User: My target is a YCII-related domain-containing protein from Pseudomonadota: MQFLCACYYDLDAFARFQPEDFKKLGEICAPHDARLKASGKVSLIGSLSLPNDFRTLRAQKNGAVTDEPGPYEQTRQPFGAFFIVEAENMDEAVRIARLHPGTHLGDMMAGGIEIRPIESLERL

My starting antibody Fv is: VH: EVQLVQSGAEVKKPGESLKISCKGSGYTSTSSWLGWVRQMPGKGLEWMGIITSYDLKARYSPSFQGQVTISADKSITTAYLQWSSLKASDTAMYYCARRSREYDEIRLHWGQGTLVTVSS VL: DIVMTQTPLSSPVTLGQPASISCRSSQSSRSALFVIRLYWLQQRPGQPPRLLIYEISKRYSGVPDRFSGSGAGTDFTLKISRVEAEDVGVYYCMQEMGYYITFGGGTKVEIK

A model of the two together, with the target as the first chain:
Amino acid sequence: MQFLCACYYDLDAFARFQPEDFKKLGEICAPHDARLKASGKVSLIGSLSLPNDFRTLRAQKNGAVTDEPGPYEQTRQPFGAFFIVEAENMDEAVRIARLHPGTHLGDMMAGGIEIRPIESLERL
Amino acid sequence: EVQLVQSGAEVKKPGESLKISCKGSGYTSTSSWLGWVRQMPGKGLEWMGIITSYDLKARYSPSFQGQVTISADKSITTAYLQWSSLKASDTAMYYCARRSREYDEIRLHWGQGTLVTVSS
Amino acid sequence: DIVMTQTPLSSPVTLGQPASISCRSSQSSRSALFVIRLYWLQQRPGQPPRLLIYEISKRYSGVPDRFSGSGAGTDFTLKISRVEAEDVGVYYCMQEMGYYITFGGGTKVEIK
């Protein structure tokens, strides 16, 4: 069974970082990135661009499609990364997801991981 | 073609206010940020902050937080850098830069610079 | 902060000879969580900066093929295969992470 894990974090936190905070961030992220990859349970890992780089398409009543810069919804904690977990159930998916650096940022940066079961997957 | 045209050189006294501008042209609605960069005489580049076009939210370098205001006018794609009270140490060249993404190509365009001189 | 250390500070080069500029970041360019971008800029005397290289190794449109970027992790290099008179100026690496921008201290390239 596969699970989509969506990572959200507060991009504004970087503006408050002191020099040592960037070093601490790297010291947290690197070993957790490694542990996640070594689990053997993750098939895809993606880091997403900033909301500034997003384009949002919306269908209109007249059959047209609008194309607007920015995210679908504005938020303080945008969608910034994802990974796909292969697990037997949600409890296992949660245990694997705890390896991702997004659950270890603590006091440095608000954020979290939303774990969604994938009900149907088609590989083209 | 993308162009960023900055307002002209300024000669000011300490304590005076100042607002300089950066007006963009030659592009359509695209995702971007516009940033301001200081270059003190004979020195390197320093990032001051950015404003994102989709929400007009400014974000500042810690060194410049509370020292300047970055804003933009959504109707004409003009960005502004503003001081409430200039200091002699604000004497520098100020550049605006626009970063955008077109498919896989990142574009970074620069204004011509605005020289600000602050002296008694 | 993210410290971008450039070497050398000055690179006097004989016309037609290669130049190599290094940039070391205190923060790795790879992360499962964050996008981190690395750029190289050129500032000719009396001119604004201009983009040479984005995403470590991609030449910006109109930049001559004598400019190349490489690197991974924390270590990045800009090479000029054959320096021309128009290449005189100061070169900067620039790192972008989460709307935070950091510049290297610059490397002056000059003809000796």
């Amino acid at each position: 069974m596969q699970f989509l894990c969506a990572c959200y974090y507060d991009l504004d936190a970087f503006a408050r970082f002191q020099p040592e905070d960037f070093k601490k961030l790297g010291e947290i992220c690197a070993p957790h990135d490694a542990r996640l990859k070594a689990s053997g349970k993750v098939s895809l890992i993606g880091s997403l661009s900033l909301p500034n780089d997003f384009r949002t398409l919306r269908a209109q009543k007249n059959g047209a499609v609008t194309d607007e810069p920015g995210p679908y919804e504005q938020t303080r904690q945008p969608f910034g990364a994802f990974f796909i977990v292969e697990a037997e159930n949600m409890d296992e998916a949660v245990r694997i997801a705890r390896l991702h650096p997004g659950t270890h940022l603590g006091d440095m940066m608000a954020g979290g991981i939303e774990i969604r079961p994938i009900e149907s997957l088609e590989r083209l | 073609e993308v162009q960023l045209v900055q307002s002209g050189a300024e000669v000011k006294k300490p304590g005076e206010s100042l607002k300089i501008s950066c007006k963009g042209s030659g592009y359509t609605s695209t995702s971007s940020w516009l940033g301001w960069v200081r270059q003190m005489p004979g020195k390197g580049l320093e990032w001051m902050g950015i404003i994102t076009s989709y929400d007009l939210k400014a974000r500042y370098s810690p060194s410049f937080q509370g020292q300047v205001t970055i804003s933009a006018d959504k109707s004409i794609t003009t960005a502004y850098l503003q001081w409430s009270s200039l200091k002699a140490s604000d004497t520098a060249m100020y550049y605006c830069a626009r970063r955008s993404r077109e498919y896989d190509e990142i574009r970074l365009h620069w204004g011509q610079g605005t020289l600000v001189t602050v002296s008694s | 902060d993210i410290v971008m250390t450039q070497t050398p500070l000055s690179s006097p080069v004989t016309l037609g000879q290669p130049a190599s500029i290094s940039c070391r970041s205190s923060q790795s360019s790879r992360s499962a969580l964050f996008v981190i971008r690395l750029y190289w800029l050129q500032q000719r005397p009396g001119q604004p900066p201009r983009l040479l290289i984005y995403e470590i190794s991609k030449r910006y449109s109109g930049v001559p093929d004598r400019f190349s970027g490489s690197g991974a992790g924390t270590d990045f290099t800009l090479k000029i295969s054959r320096v021309e008179a128009e290449d005189v100026g100061v070169y900067y690496c620039m790192q972008e992470m989460g709307y935070y921008i950091t510049f290297g201290g610059g490397t002056k390239v000059e003809i000796k």

Where do they meet?

Reply: In the model, light chain (LC) CDR1 reaches into a largely hydrophobic pocket around target Y9, L25 and L105, while LC CDR3 covers target F14 and F22. The heavy chain (HC) lies against target N52 and D53.

Numbering is sequential along each chain, and residues without HC or LC are the target's. All structures and effects on binding here are computed, not measured.

User: HC S29 has no stable target contact. What does HC S29->K do?

Reply: It performs about like the parent, meaning the best design so far, and is not kept. The lysine only grazes P69.

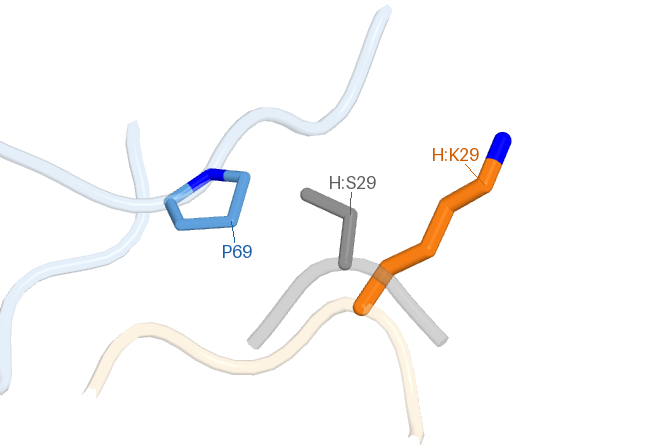
HC S29->K near P69, with the old side chain gray, the new one orange and target residues blue. Throughout, dashed lines are the polar contacts of just the one model drawn; the description keeps to bonds found in a majority of the models.

User: LC V35 rests on S47 and L48. What about LC V35->T?

Reply: Little change is predicted, so the parent stays. Threonine hydrogen-bonds to S47, but the LC S31 and LC A32 backbones stop doing so, perhaps an even trade.

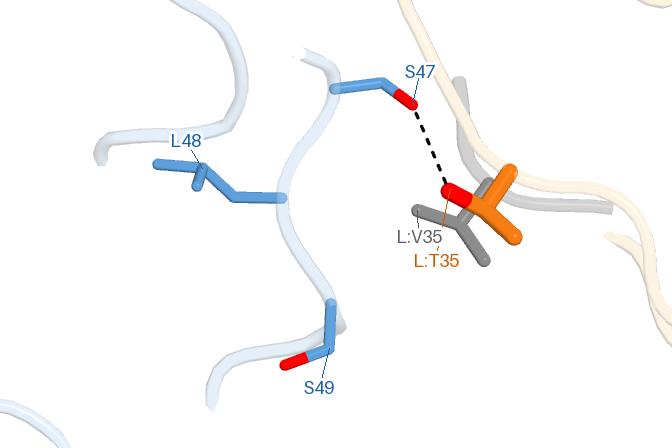
LC V35->T beside S47, L48 and S49.

User: LC Y99 touches L11, L50 and N52, bonding to the N52 backbone. And LC Y99->L?

Reply: The variant ties in silico and is set aside. Leucine keeps only L50, suggesting the other contacts are dispensable.

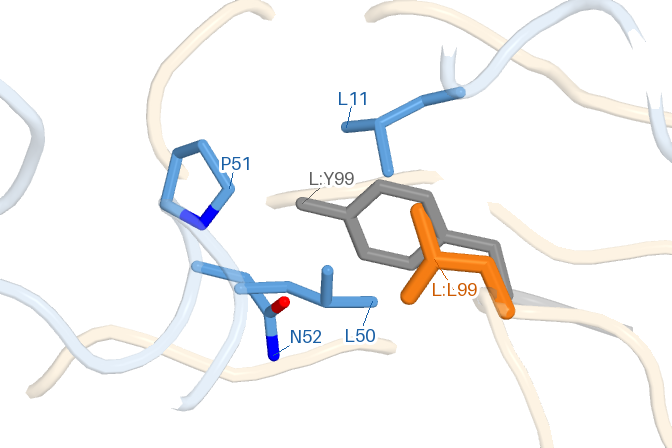
LC Y99->L with L11, L50 and N52.

User: LC F34 sits against Y9, F14, L25 and M109. How does LC F34->Y fare?

Reply: It outperforms the parent in silico and is kept. Tyrosine lies on L25 and C29, while LC L33 gains C29 and LC S31 hydrogen-bonds to D33. The benefit may come from the loop resettling.

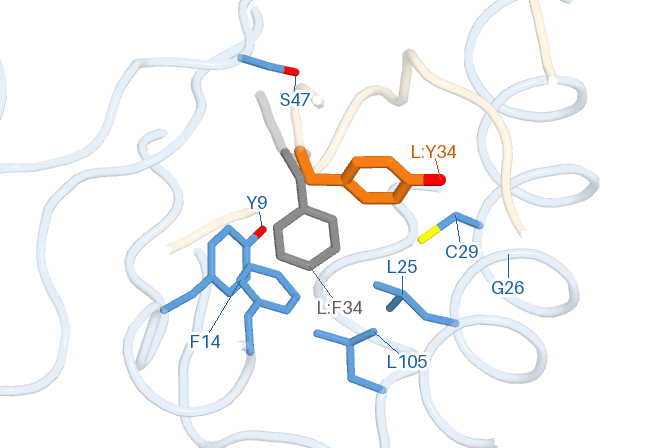
LC F34->Y among Y9, F14, L25 and C29.

User: What about HC R59->H, LC Y34->N and LC R37->K together? The arginines form salt bridges with D12 and D53 respectively, and the tyrosine covers L25 and C29.

Reply: This is expected to hurt greatly and is dropped. Both bridges vanish, and asparagine merely brushes F22 and L25. Lost charge pairing and lost packing could both contribute.

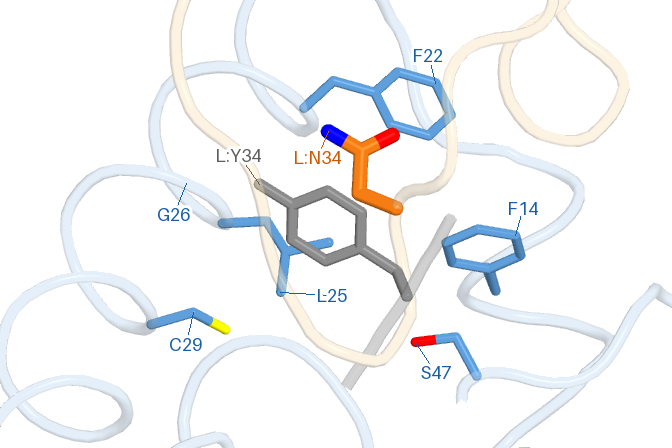
LC Y34->N near F22, L25 and C29.

User: HC S31 skims the N52 region, LC L33 contacts Y9, C29, H100 and L105, and LC G98 grazes L11, F14 and L50. What of HC S31->L, LC L33->F and LC G98->F?

Reply: Together they are expected to help, and all carry forward. LC F33 extends to C7, F14, L25, P101, G102 and M109. LC F98 covers Y9, F14 and L50, and HC L31 meets N52 and P69. Fuller hydrophobic packing is a plausible reason, though no edit is isolated.

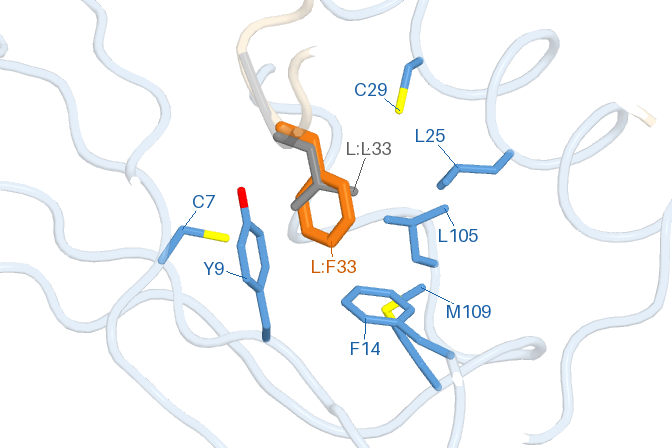
LC L33->F among C7, Y9, F14, L25 and M109.

User: Then LC F33->L, LC Y34->F, LC F98->Y and LC Y100->L? These rings occupy the pocket and its surroundings, with LC Y100 on F22.

Reply: The variant underperforms badly in silico, so the parent stands. LC L33 retains only Y9, C29 and L105, whereas the other replacements keep their partners. An underfilled pocket is the likeliest cause.

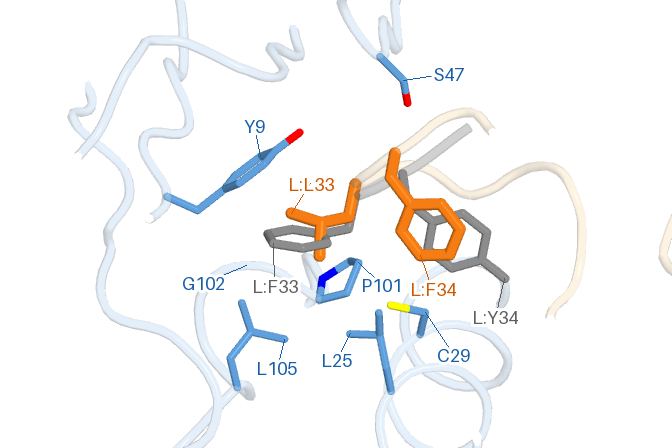
LC F33->L and LC Y34->F with Y9, L25, C29 and L105.

User: LC V35 still touches S47. How does LC V35->T do on this parent?

Reply: It again looks neutral and is not adopted. Threonine hydrogen-bonds to S47 while LC S31 loses its bond there.

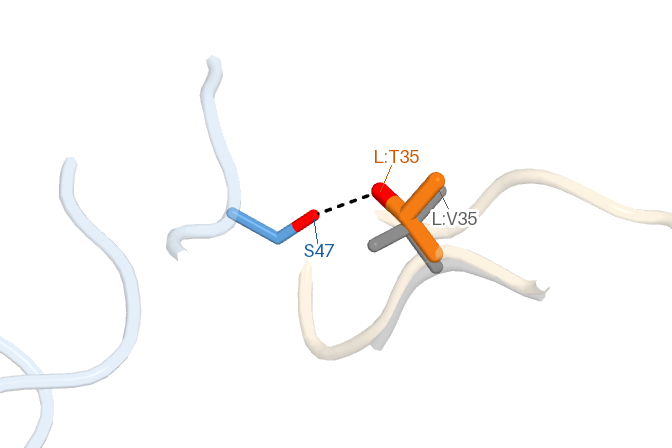
LC V35->T beside S47.

User: HC L31 touches N52 and P69; HC Y54 touches P51 and N52 and bonds to R76; LC F98 covers Y9, F14 and L50. What about HC L31->F, HC Y54->Q and LC F98->L?

Reply: Predicted binding is about level, and the parent remains. HC F31 only brushes N52, but HC Q54 holds P51 and N52, and LC L98 covers Y9, F14 and F22. New contacts nearby may offset the losses.

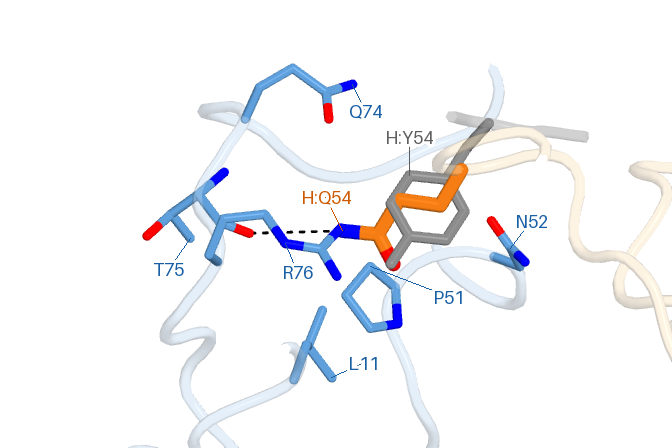
HC Y54->Q near P51, N52 and R76.

User: LC M97 leans on F22. And LC M97->L?

Reply: This edit is expected to help and joins the parent. Leucine also sits on F22, while hydrogen bonds appear from LC Q27 to the F22 backbone and from the LC Y34 backbone to S47. The less flexible side chain may steady the neighboring loop.

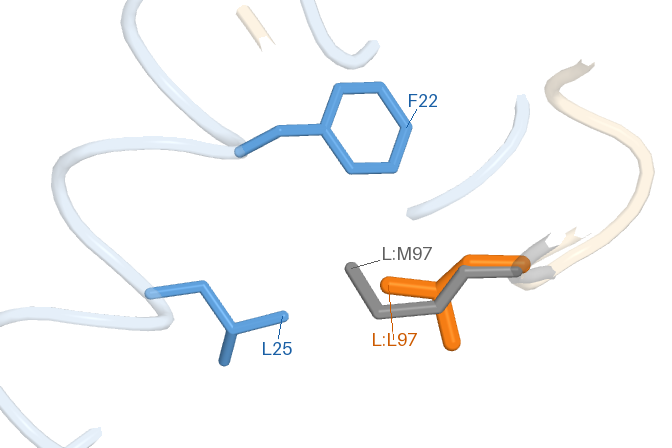
LC M97->L with F22 and L25.

User: Consider HC S32->R, HC R101->Y, LC A32->M and LC Y100->M. In order, the old residues bond to N52, graze D53, nestle against H100 and P101, and touch F22.

Reply: The combination strongly underperforms in silico and is discarded, despite a salt bridge from HC R32 to D53. LC M32 now lies against D33, L36, K37 and I45, and HC contacts with P51 and P69 are lost. Added bulk may shift the fit, but the cause is unresolved.

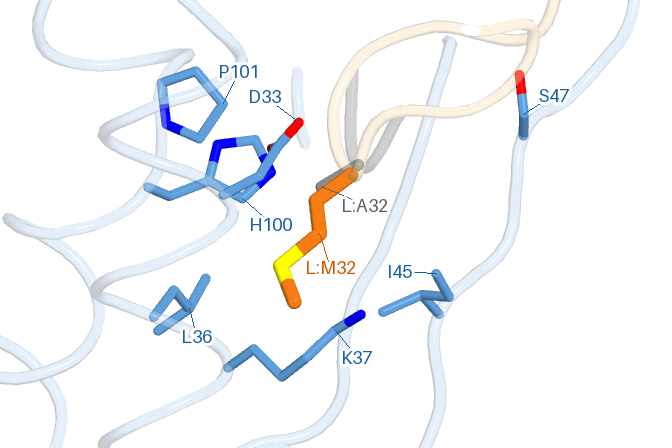
LC A32->M among D33, L36, I45, H100 and P101.

User: HC R99 forms a salt bridge with D53. What does HC R99->N do?

Reply: It is expected to hurt, so arginine stays. The shorter, neutral asparagine makes no lasting contact, suggesting the charge pair matters.

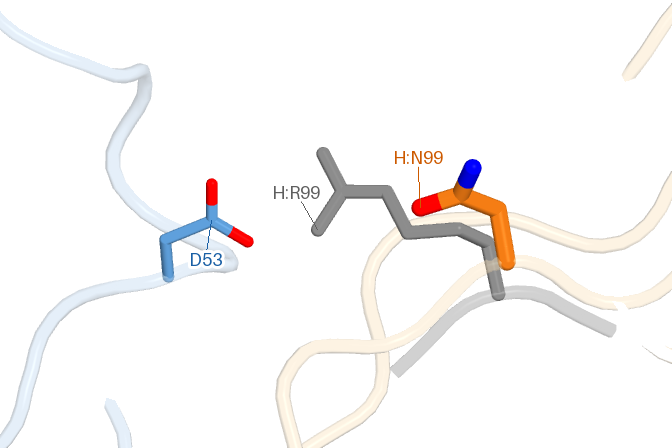
HC R99->N near D53.

User: LC F33 contacts the pocket lining, including C7, F14, L25 and M109. What about LC F33->V?

Reply: It underperforms by a wide margin in silico and is rejected. Valine keeps the backbone hydrogen bond to Y9 but reaches only Y9, C29, P101 and L105. This lone edit points to the value of filling the pocket.

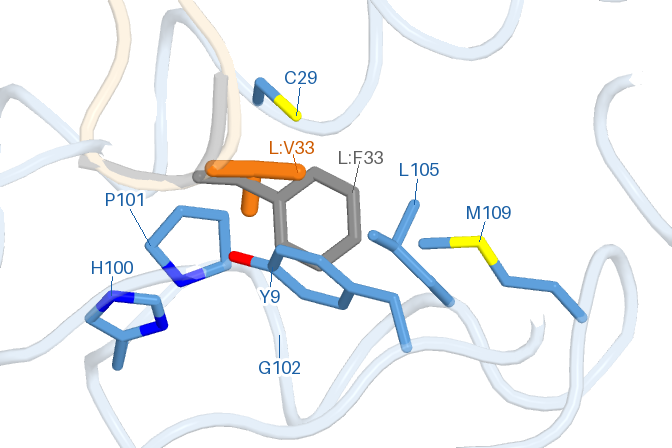
LC F33->V with Y9, C29, P101 and L105.

User: And LC F33->L, LC R37->E and LC Y100->H? Currently these fill the pocket, skim S49 and touch F22, respectively.

Reply: They are expected to hurt substantially, and none is kept. Leucine covers less of the pocket, and glutamate puts negative charge beside D53; either could be costly. Histidine retains F22.

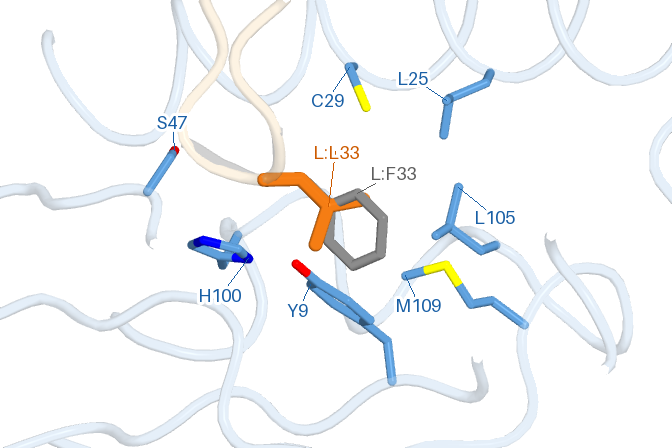
LC F33->L with Y9, C29, H100 and L105.

User: What if that pocket ring gains a hydroxyl, as in LC F33->Y?

Reply: The variant underperforms in silico, leaving phenylalanine in place. The contacts are unchanged and do not explain it. Burying a hydroxyl without a partner may carry a cost.

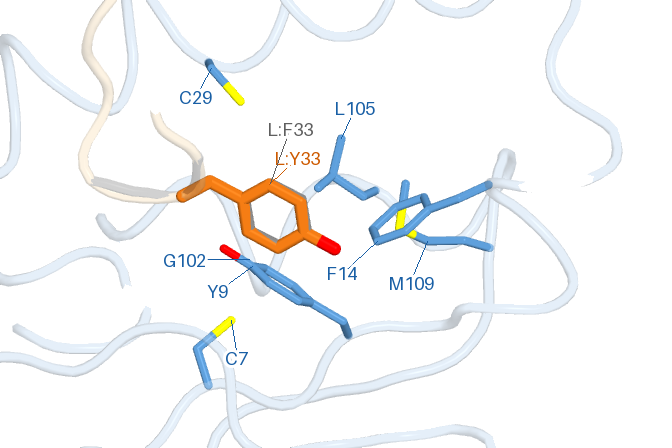
LC F33->Y among C7, Y9, F14 and M109.

User: How about LC R30->S, LC F33->L, LC Y34->F and LC L97->F? The originals respectively brush D33, fill the pocket, cover L25 and C29, and touch F22.

Reply: In silico this underperforms severely, and the parent is retained. LC F97 adds F14 and L25, but LC L33 holds only H100 and L105. Poor pocket filling again seems likely, though the other edits may contribute.

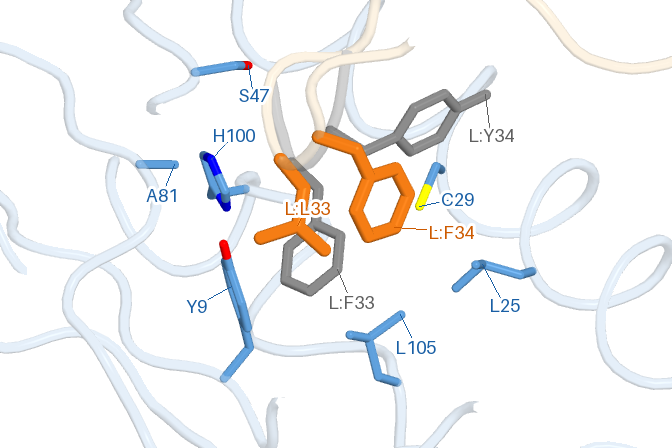
LC F33->L and LC Y34->F near L25, C29, H100 and L105.

User: HC S29 and HC R107 lack stable contacts, HC L31 touches N52, D53 and P69, and LC V35 rests on S47. What of HC S29->K, HC L31->H, HC R107->Q and LC V35->T?

Reply: The variant outperforms the parent in silico and replaces it. HC K29 forms a salt bridge with E68, bonds to the D67 backbone and lies on P69. HC H31 keeps N52 and P69, LC T35 bonds to S47, and HC Q107 has no steady partner. The lysine's contacts could explain the gain, but that edit alone is neutral in the starting design, so credit stays with the set.

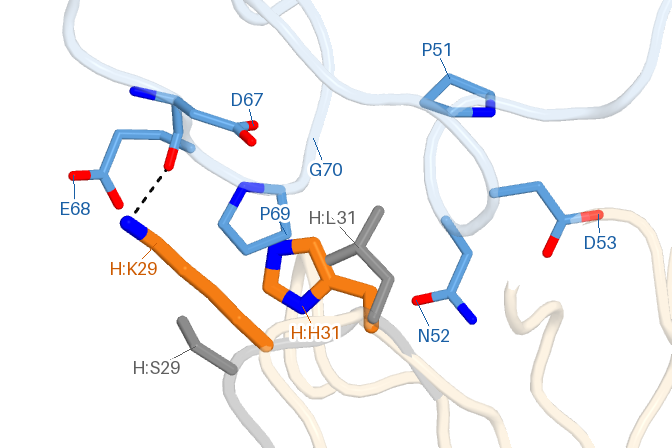
HC L31->H and HC S29->K with N52, D67, E68 and P69.

User: Which design is best overall?

Reply: That variant, which far outperforms the start in silico and has a confidently predicted interface: VH: EVQLVQSGAEVKKPGESLKISCKGSGYTKTHSWLGWVRQMPGKGLEWMGIITSYDLKARYSPSFQGQVTISADKSITTAYLQWSSLKASDTAMYYCARRSREYDEIQLHWGQGTLVTVSS VL: DIVMTQTPLSSPVTLGQPASISCRSSQSSRSAFYTIRLYWLQQRPGQPPRLLIYEISKRYSGVPDRFSGSGAGTDFTLKISRVEAEDVGVYYCMQELFYYITFGGGTKVEIK

It carries HC S29->K, HC S31->H, HC R107->Q, LC L33->F, LC F34->Y, LC V35->T, LC M97->L and LC G98->F.

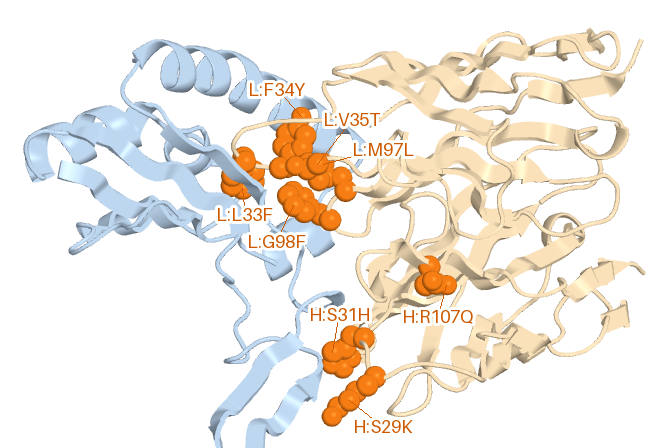
The final complex, with the target pale blue, the binder pale orange and side chains that differ from the start as orange spheres.

User: What does this target want from a binder?

Reply: Above all, the predictions favor phenylalanine at LC 33, filling the pocket around Y9, L25 and L105. Beside it they prefer tyrosine at LC 34 and leucine at LC 97, against F22. A hydrophobic residue at LC 98 appears to suit Y9 and F14. On the polar side they favor HC R99 paired with D53 and, less certainly, HC K29 near E68. LC 35 and LC 99 tolerate the replacements tried.

They argue against shrinking LC F33, adding a hydroxyl to it, or losing the HC R99 salt bridge. On the weaker evidence of combined edits, they also disfavor a small polar residue at LC 34, negative charge near D53, and bulk at LC 32 or HC 32.